# Mutations in an antibody Fv against a BrnT family toxin

Target, a BrnT family toxin: MMNWAQIAGFDWNEGNSRKNSEKHSVGQSEAEAIFFNEPLLVLEDSKHSQTEARLHALGETDDARLLHITFTLRHNDTLIRVISARDMHRKERAVYEQVKKDS

Starting Fv, numbered sequentially along each chain: VH: QVQLVQSGAEVKKPGSSVKVSCKASGGNFDAYDYSWVRQAPGQGLEYLGEVIPVFDIINYNKKFKGRVTITADKSTSTAYMELSSLRSEDTAVYYCARTPLEIINVNYHEEYWGQGTMVTVSS VL: DVVMTQSPLSLPVTLGQPASISCRSSQSTLRFPFFTFLNWFQQRPGQSPRRLIYKVSKRDSGVPDRFSGSGSGTDFTLKISRVEAEDVGVYYCMQKFRGTYTFGQGTKLEIK

The two are predicted to dock like this:
């Protein structure tokens, strides 16, 4: 269950929905699922924008698919906007599995 | 057991560079955030930057205007910080710190600090 | 740019008495809990810094329960319910915002 204090949902439109479905075979519900499952690893990346947060998530879908998601926050940080959703690379899986084992 | 062991003290001349190493033991090197903080004599703590190896993320304090270079080497489990164009005001103890990556809905993590590396910049 | 302002900068305290340190940020901490917006650190004389409190109010491993953190928005407080001799040192608040860490000036706690 998502328990981020201000998050009320997701920001989808044609731009981000079609891209992830076509390029990485990740549906909207799969991408959303990792934000409700544990553990969820989230990191901020400040390299590209001073006005818009860019974040990386590692998480697991309901069917145990391991995803890396790049996202930002929209609408006064109340909506998650998925930018990219893909399977974890090997290094990311190793880190995520360690987090699962340690948590 | 976790240890962060930093390279030894250095005396440098103005205009030169220094590279401080921070060797980490314990755990998967890629699963952590490695940050660099300095402290001039009698002064407070000042952030220099960080590396997050799993995502190849490197963040810098803009105050240093590209004088800081932070890298990580997984094969030796070592993080590095190099400061170039040294000035006398760069005289400080330089610390590395290792922090677990942020975990949503999990309440446990520990932070470790290296012993510090004294860098003295003098003519 | 974030500015962190601590008060007081010098804090003489009698052993066994409470102590309180304030920290004010020029930038609100909004995305809680996953941004680690506000931490407290202790630096004893001659030692490396040690994190005491993360995410405003959570004690790090091995930190005595006489230490507590509180606050929200821009105003945060570290409290020590009963000061012990080992608590001598300098205390720093720190905020992470947009991938950058900013420390307060430090508060030197001394036994009078």
């Amino acid at each position: 269950m998502m328990n981020w204090a201000q998050i009320a949902g997701f920001d989808w439109n044609e731009g981000n929905s079609r891209k992830n479905s076509e390029k990485h075979s990740v549906g909207q519900s799969e991408a959303e699922a990792i934000f409700f499952n544990e553990p969820l690893l989230v990191l901020e990346d400040s390299k590209h924008s001073q006005t818009e947060a860019r974040l990386h998530a590692l998480g697991e879908t309901d069917d145990a698919r391991l995803l890396h998601i790049t996202f930002t926050l929209r609408h006064n940080d109340t909506l998650i906007r998925v930018i990219s959703a893909r399977d974890m690379h090997r290094k990311e899986r190793a880190v995520y599995e360690q987090v699962k084992k340690d948590s | 057991q976790v240890q962060l062991v930093q390279s030894g003290a250095e005396v440098k001349k103005p205009g030169s560079s220094v590279k401080v190493s921070c060797k980490a033991s314990g755990g998967n090197f890629d699963a952590y955030d490695y940050s660099w903080v300095r402290q001039a004599p009698g002064q407070g703590l000042e952030y220099l930057g960080e590396v997050i190896p799993v995502f190849d993320i490197i963040n810098y304090n803009k105050k240093f205007k590209g004088r800081v270079t932070i890298t990580a080497d997984k094969s030796t489990s070592t993080a590095y910080m190099e400061l170039s164009s040294l000035r006398s005001e760069d005289t400080a103890v330089y610390y590395c710190a290792r922090t677990p990556l942020e975990i949503i809905n999990v309440n446990y993590h520990e932070e470790y600090w290296g012993q510090g590396t004294m860098v003295t910049v003098s003519s | 740019d974030v500015v962190m302002t601590q008060s007081p900068l010098s804090l003489p305290v009698t052993l066994g008495q409470p102590a309180s340190i304030s920290c004010r940020s020029s930038q609100s901490t909004l995305r809680f809990p996953f941004f680690t917006f506000l931490n407290w650190f202790q630096q004893r004389p001659g030692q490396s810094p040690r994190r005491l409190i993360y995410k405003v109010s959570k004690r790090d491993s091995g930190v005595p329960d006489r230490f507590s953190g509180s606050g929200s928005g821009t105003d945060f407080t570290l409290k020590i319910s009963r000061v012990e001799a080992e608590d001598v040192g300098v205390y720093y608040c720190m905020q992470k915002f947009r991938g950058t860490y900013t420390f307060g000036q430090g508060t030197k706690l001394e036994i009078k």

All structures and changes in binding described here were predicted computationally, and none was measured in an experiment.

## VL G99Y

VL G99Y, in CDR-L3, was expected to make little difference to binding. The glycine had only grazed target E44 and S46, whereas the tyrosine lay against both and against D45. The pose also shifted, and VH P53 lost its backbone hydrogen bond to target K91, so losses elsewhere may have offset the added packing. The starting design remained the template, the best design so far.

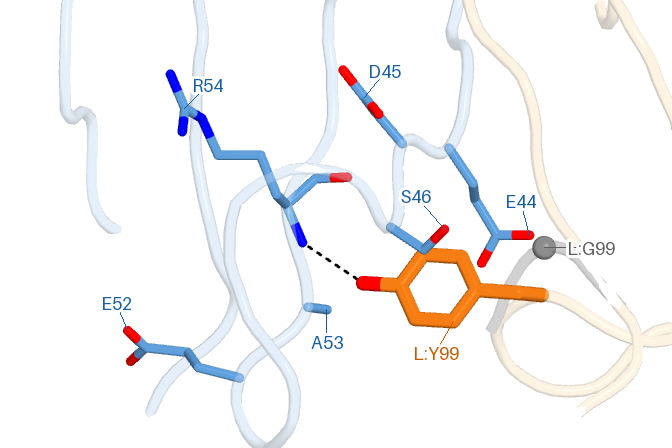
VL G99Y, with the old side chain in gray, the new one in orange and target residues, including E44, D45 and S46, in blue. Throughout, dashed lines are the polar contacts of just the one model drawn; a bond that most other predictions lack is treated as absent in the text.

## VL L30S

Predicted binding held steady with VL L30S in CDR-L1. Leucine and serine each made only glancing contact with target Q6, which suggested that the hydrophobic side chain had contributed little at this edge of the interface. The mutation was not kept.

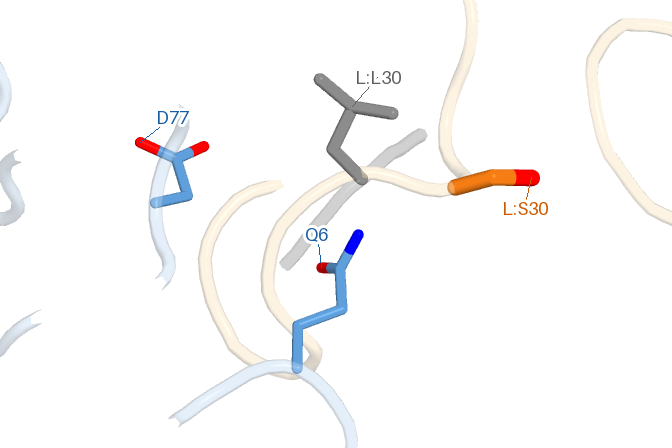
VL L30S with target Q6 and D77.

## VL R31K

VL R31K was expected neither to help nor to hurt. The CDR-L1 arginine had rested against target D77 and formed a salt bridge with it, while lysine, despite sharing its charge, found no stable partner. That salt bridge therefore appeared dispensable, although the template kept arginine.

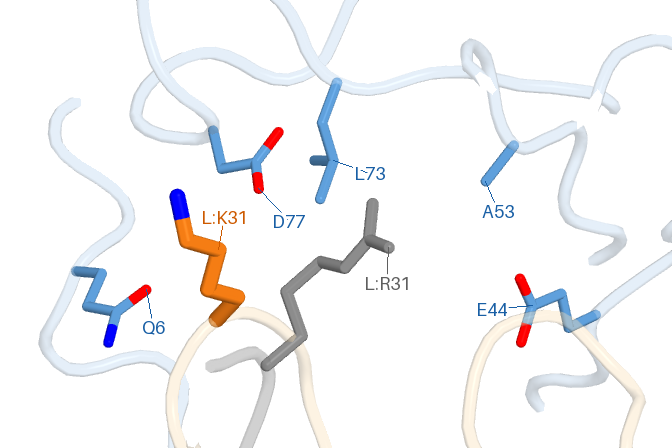
VL R31K with target E44, L73 and D77.

## VH V54K + VH L101V

Together, VH V54K + VH L101V were expected to hurt binding severely. In the template, VH V54 in CDR-H2 sat against E92 and V95 of a target helix, and VH L101 in CDR-H3 covered L41 and L43 of a target strand. The variant could not be placed reliably on the target, so its contacts were unknown. A charge may have been costly beside target V95, or the shorter valine may have failed to reach the leucines. Neither mutation was tested alone, and both were discarded.

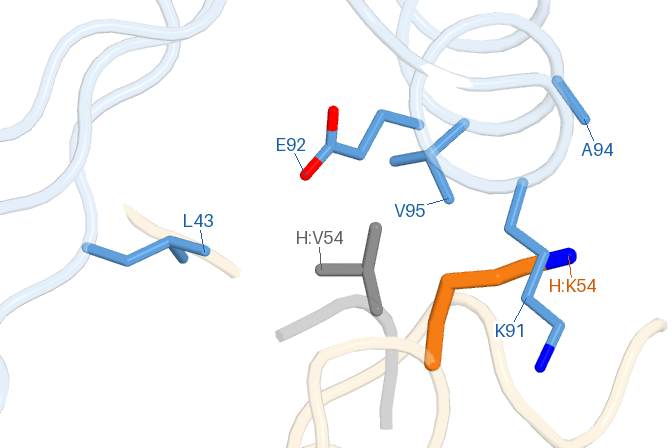
VH V54K with target K91, E92 and V95.

## VL F35L

No appreciable change in binding was expected from VL F35L. The CDR-L1 phenylalanine had leaned on target E44 and L55, but leucine made no lasting contact, and neighboring VL F34 came away from target V42. The ring seemed unnecessary here, and the template stayed as it was.

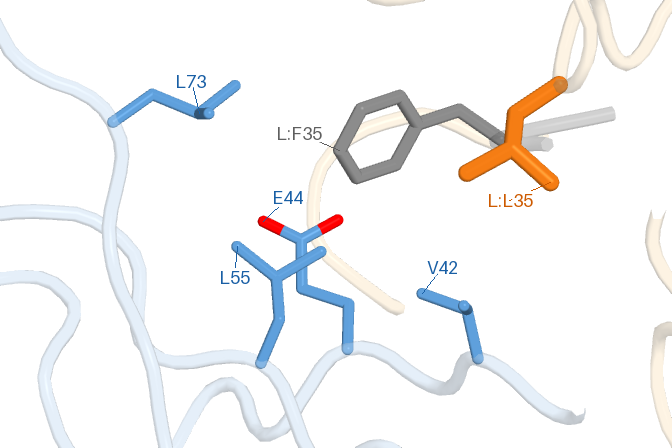
VL F35L with target V42, E44 and L55.

## VH E102M + VL F32W

The pair VH E102M + VL F32W came out neutral for predicted binding. VH E102 had joined target V42 through a backbone-to-backbone hydrogen bond, whereas methionine only skimmed target L41 and V42. In CDR-L1, tryptophan reached target L55 and L73, where phenylalanine had held no steady contact. A loss in one loop may have balanced a gain in the other. Neither mutation was carried forward.

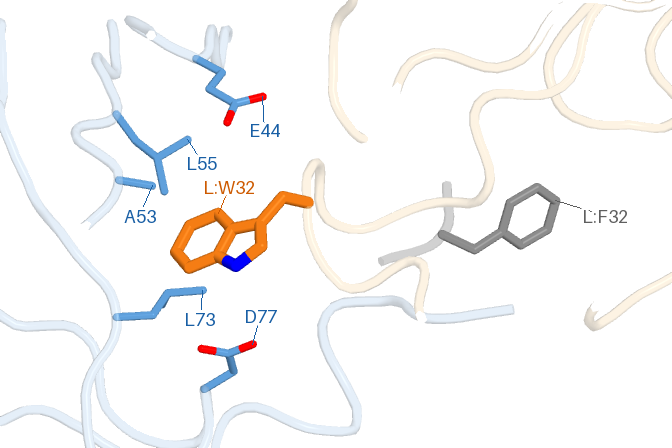
VL F32W, with the old binder overlaid on the new pose, shown with target L55 and L73.

## VH I103V + VL F35M

VH I103V + VL F35M was expected to help, and this variant became the template. In CDR-H3, valine kept the hydrophobic contacts that isoleucine had made with target L41 and V99. The methionine left the phenylalanine's site on target E44 and L55 and lightly touched target N3 and A5. Elsewhere, VL F32 gained packing against target F71, while VH V106 left target S103 and VL R31 lost its salt bridge to target D77.

Slimmer side chains may have let the loops settle more comfortably, but the contacts did not clearly explain the gain, and neither mutation could be credited alone.

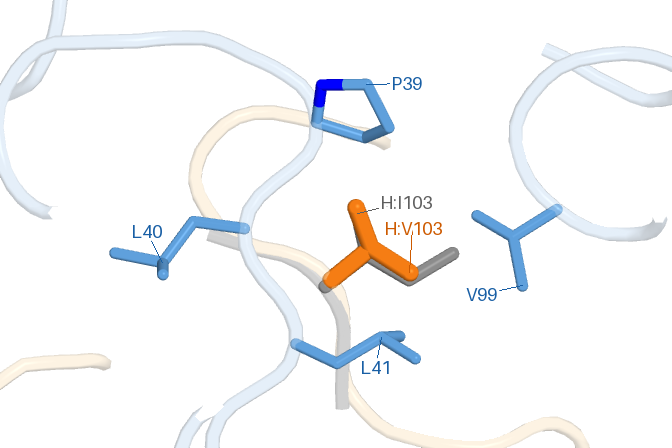
VH I103V with target L41 and V99.

## VH I104T

On the new template, VH I104T left predicted binding about level. The CDR-H3 isoleucine had contacted target M2, L40 and V42 and shared a backbone hydrogen bond with L40. Threonine kept that bond and the L40 packing, and added a hydrogen bond to the same residue's backbone. This polar contact may have made up for the lost hydrophobic surface. Isoleucine was retained.

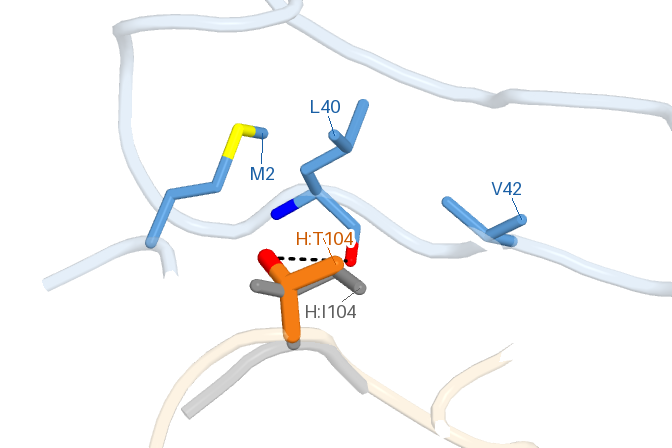
VH I104T with target M2, L40 and V42.

## VH N28F + VH D30Q

In CDR-H1, VH N28F + VH D30Q was expected to hurt and was dropped. Phenylalanine settled against A94 and V95 of the target helix, which asparagine had only brushed. VH D30 had lain loosely by target K91 and V95, whereas glutamine stayed near V95 alone. Removing a negative charge near the lysine was one plausible cost and accommodating a bulky ring another, but the variant did not separate them.

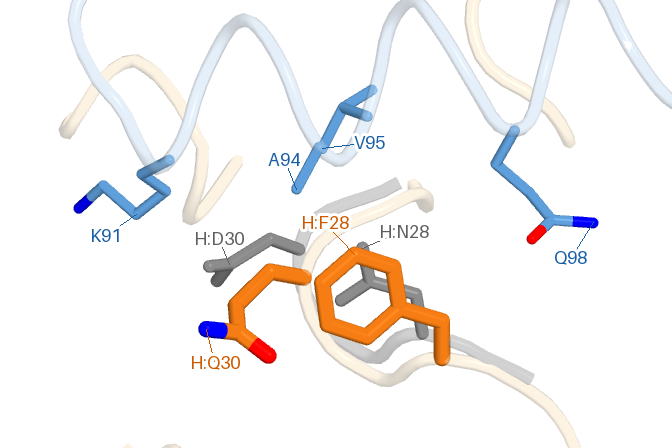
VH N28F + VH D30Q with target K91, A94, V95 and Q98.

## VL P33S

VL P33S had little expected effect on binding. The CDR-L1 proline had nestled against target W4 and V42, while serine made only faint contact with target W4, A5 and Q6. The loop seemed to compensate, as VL M35 moved onto target E44 and L55 and VL R31 switched its salt bridge from target E44 to D77. The template kept proline.

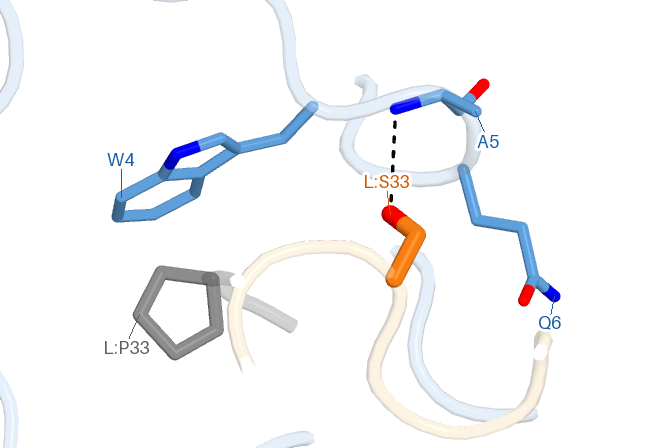
VL P33S, with the old binder overlaid on the new pose, shown with target W4, A5 and Q6.

## VH F55L

VH F55L was expected to help greatly and was carried into the template. The CDR-H2 phenylalanine had occupied a site formed by target strand residues L43, H56, L58 and H68. Leucine gave up L58, kept the others and also reached E92 on the target helix. Across the interface, VL M35 gained contact with target E44, and VL P33 lost contact with target V42.

As the only mutation in the variant, the leucine accounted for the gain. A likely reason was shape: a smaller, branched side chain may have fitted between strands and helix better than a flat ring, while remaining hydrophobic.

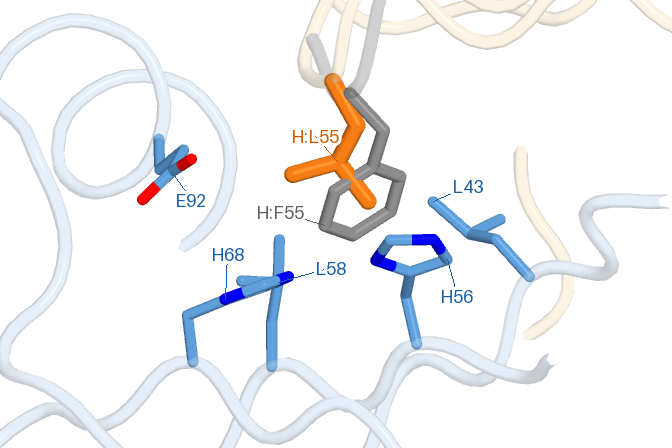
VH F55L with target L43, H56, L58, H68 and E92.

## VH E102K + VL M35L

With VH E102K + VL M35L, binding was predicted to stay close to that of the updated template. The hydrogen bond from VH position 102 to target V42 survived the charge reversal, as it involved only backbone atoms. In VL, leucine kept the methionine's contact with target E44 but not with target L55. Neither mutation was adopted.

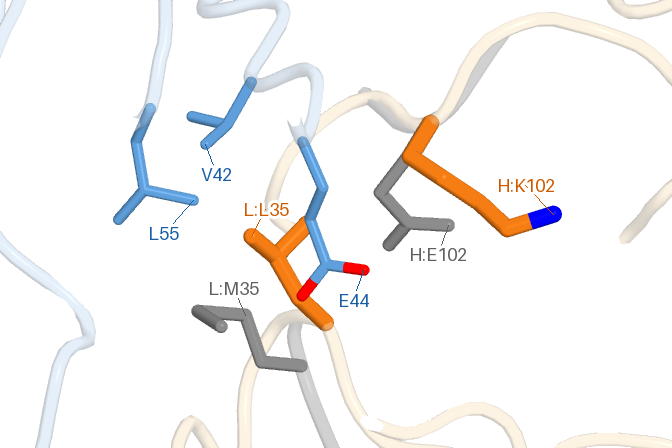
VH E102K + VL M35L with target V42, E44 and L55.

## VH N28L

Neither help nor harm was expected from VH N28L. Asparagine had hovered near target V95 and Q98, whereas leucine pressed against target A94 and V95. Meanwhile, VL P33 lost contact with target W4. Extra hydrophobic cover on this part of the helix apparently brought no net benefit, and asparagine stayed.

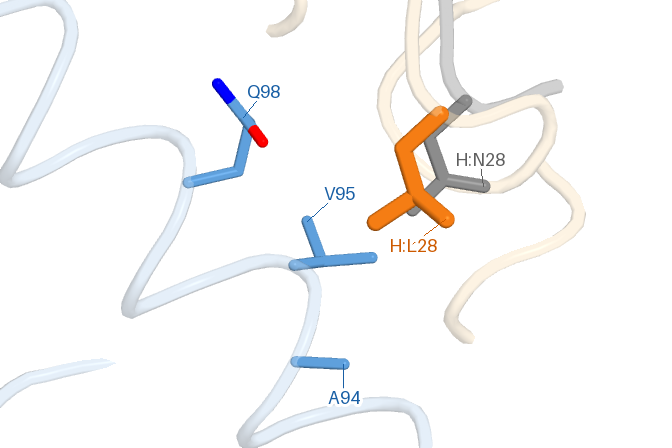
VH N28L with target A94, V95 and Q98.

## VH E102K + VL T100Q

VH E102K + VL T100Q was expected to leave binding much the same. Lysine again preserved the backbone bond to target V42, and neither threonine nor glutamine at the CDR-L3 position engaged the target consistently. CDR-L1 lost packing against target W4 and I7 without an evident penalty. The template was unchanged.

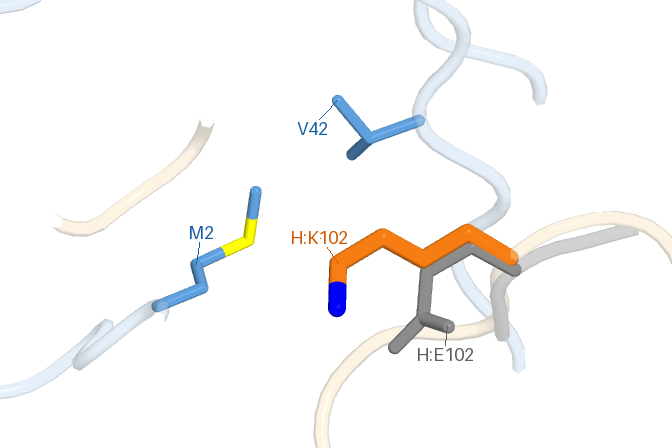
VH E102K with target M2 and V42.

## VL G99A

The prediction for VL G99A was essentially unchanged binding. Alanine kept the glycine's backbone hydrogen bond to target E44 and added packing against that residue, while VL M35 lost its own contact there. As with tyrosine earlier, a side chain at this position seemed to trade one contact for another. Glycine was kept.

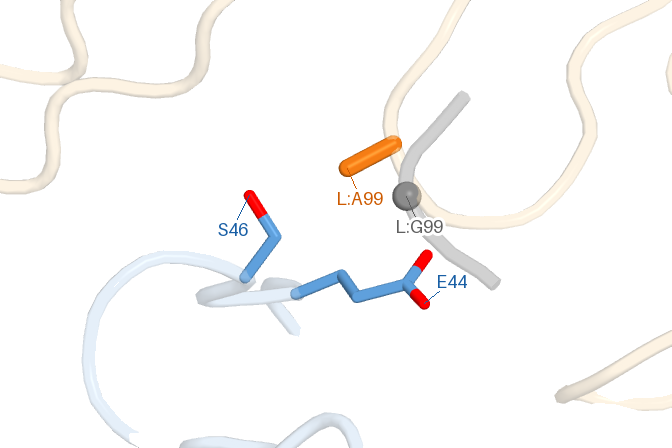
VL G99A with target E44 and S46.

## VH N28L + VH E102K

Combining VH N28L + VH E102K brought no expected gain or loss. Leucine again lay closer against target A94 and V95 than asparagine had, and lysine maintained the backbone bond to target V42. Each behaved as it had in earlier variants, and neither entered the template.

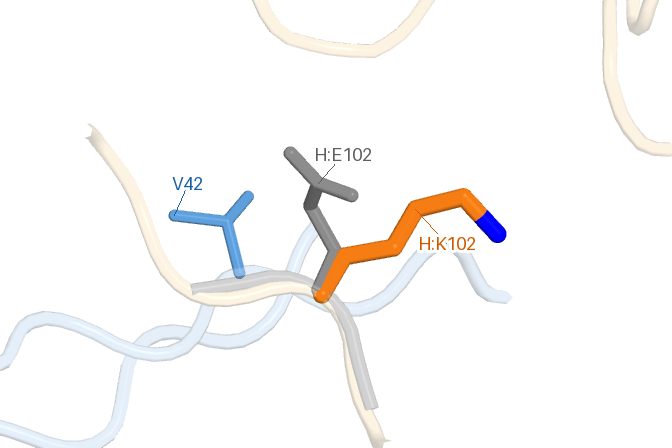
VH E102K with target V42.

## VH N28L + VH Y108K

VH N28L + VH Y108K was predicted to bind about as well as the template. Leucine once more covered target A94 and V95, while the CDR-H3 position made no persistent contact as either tyrosine or lysine, which probably explained its tolerance. VL F34 gained contact with target L55 as VL M35 left target E44. The pair was not kept.

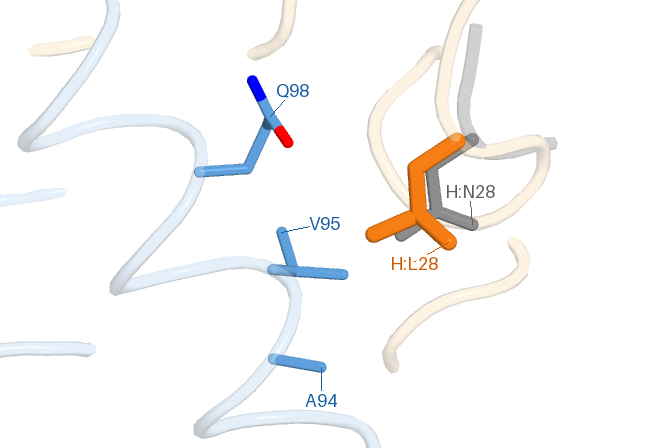
VH N28L with target A94, V95 and Q98.

## VH I57M + VL L30F

Little change in binding was expected with VH I57M + VL L30F. In CDR-H2, methionine retained the isoleucine's contacts with target D45 and H56 and extended to E44. The VL phenylalanine just reached target M2, where leucine had had no regular partner. VH N28 gained a hydrogen bond to target Q98, but VH N105 lost one to target E38 and VH L55 came away from target H68. These shifts may have cancelled out, and the template stood.

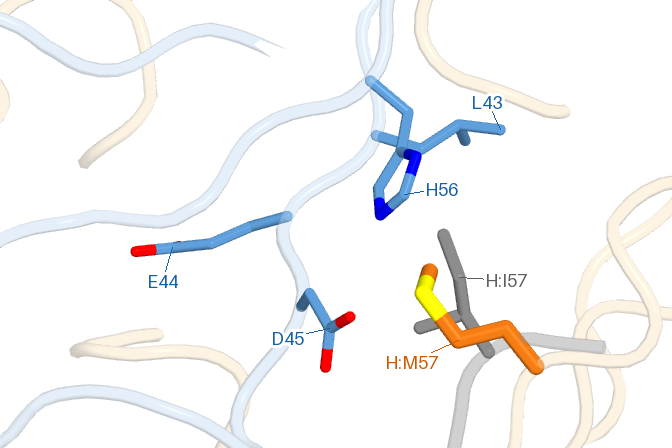
VH I57M with target E44, D45 and H56.

## Final design: VH F55L + VH I103V + VL F35M

The best design carried VH F55L + VH I103V + VL F35M. Its interface was modelled with confidence, and it was predicted to bind far better than the starting Fv.

Final sequence: VH: QVQLVQSGAEVKKPGSSVKVSCKASGGNFDAYDYSWVRQAPGQGLEYLGEVIPVLDIINYNKKFKGRVTITADKSTSTAYMELSSLRSEDTAVYYCARTPLEVINVNYHEEYWGQGTMVTVSS VL: DVVMTQSPLSLPVTLGQPASISCRSSQSTLRFPFMTFLNWFQQRPGQSPRRLIYKVSKRDSGVPDRFSGSGSGTDFTLKISRVEAEDVGVYYCMQKFRGTYTFGQGTKLEIK

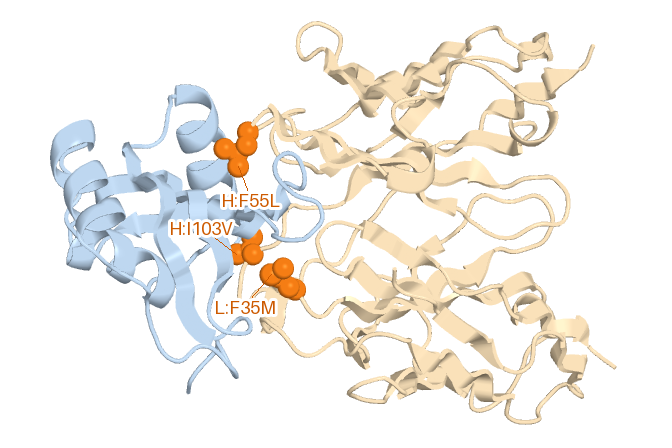
The whole final complex, with the target in pale blue, the binder in pale orange and side chains that differ from the start as orange spheres.

## What the predictions favored

The predictions favored compact aliphatic side chains in CDR-H2 and CDR-H3. The clearest preference was for leucine over phenylalanine at VH 55, against target L43, H56, H68 and E92. Around it, VH V54 covered target E92 and V95, VH I57 met target D45 and H56, and VH L101 lay on target L41 and L43. Valine at VH 103, against target L41 and V99, was favored jointly with methionine at VL 35.

Polar contacts framed this patch. The backbones of VH 102 and 104 paired with target V42 and L40, and both positions tolerated other side chains. Target K91 formed a salt bridge with VH D56 and lay beside VH D30, suggesting that acidic residues were worth keeping there. In VL, F32 covered a hydrophobic patch including target W4, L55 and F71, while most mutations in that chain made little predicted difference.

The combinations to avoid were lysine at VH 54 with a shortened side chain at VH 101 and, less severely, an aromatic ring at VH 28 with loss of the acid at VH 30. Larger side chains at the rim often added contacts without improving predicted binding.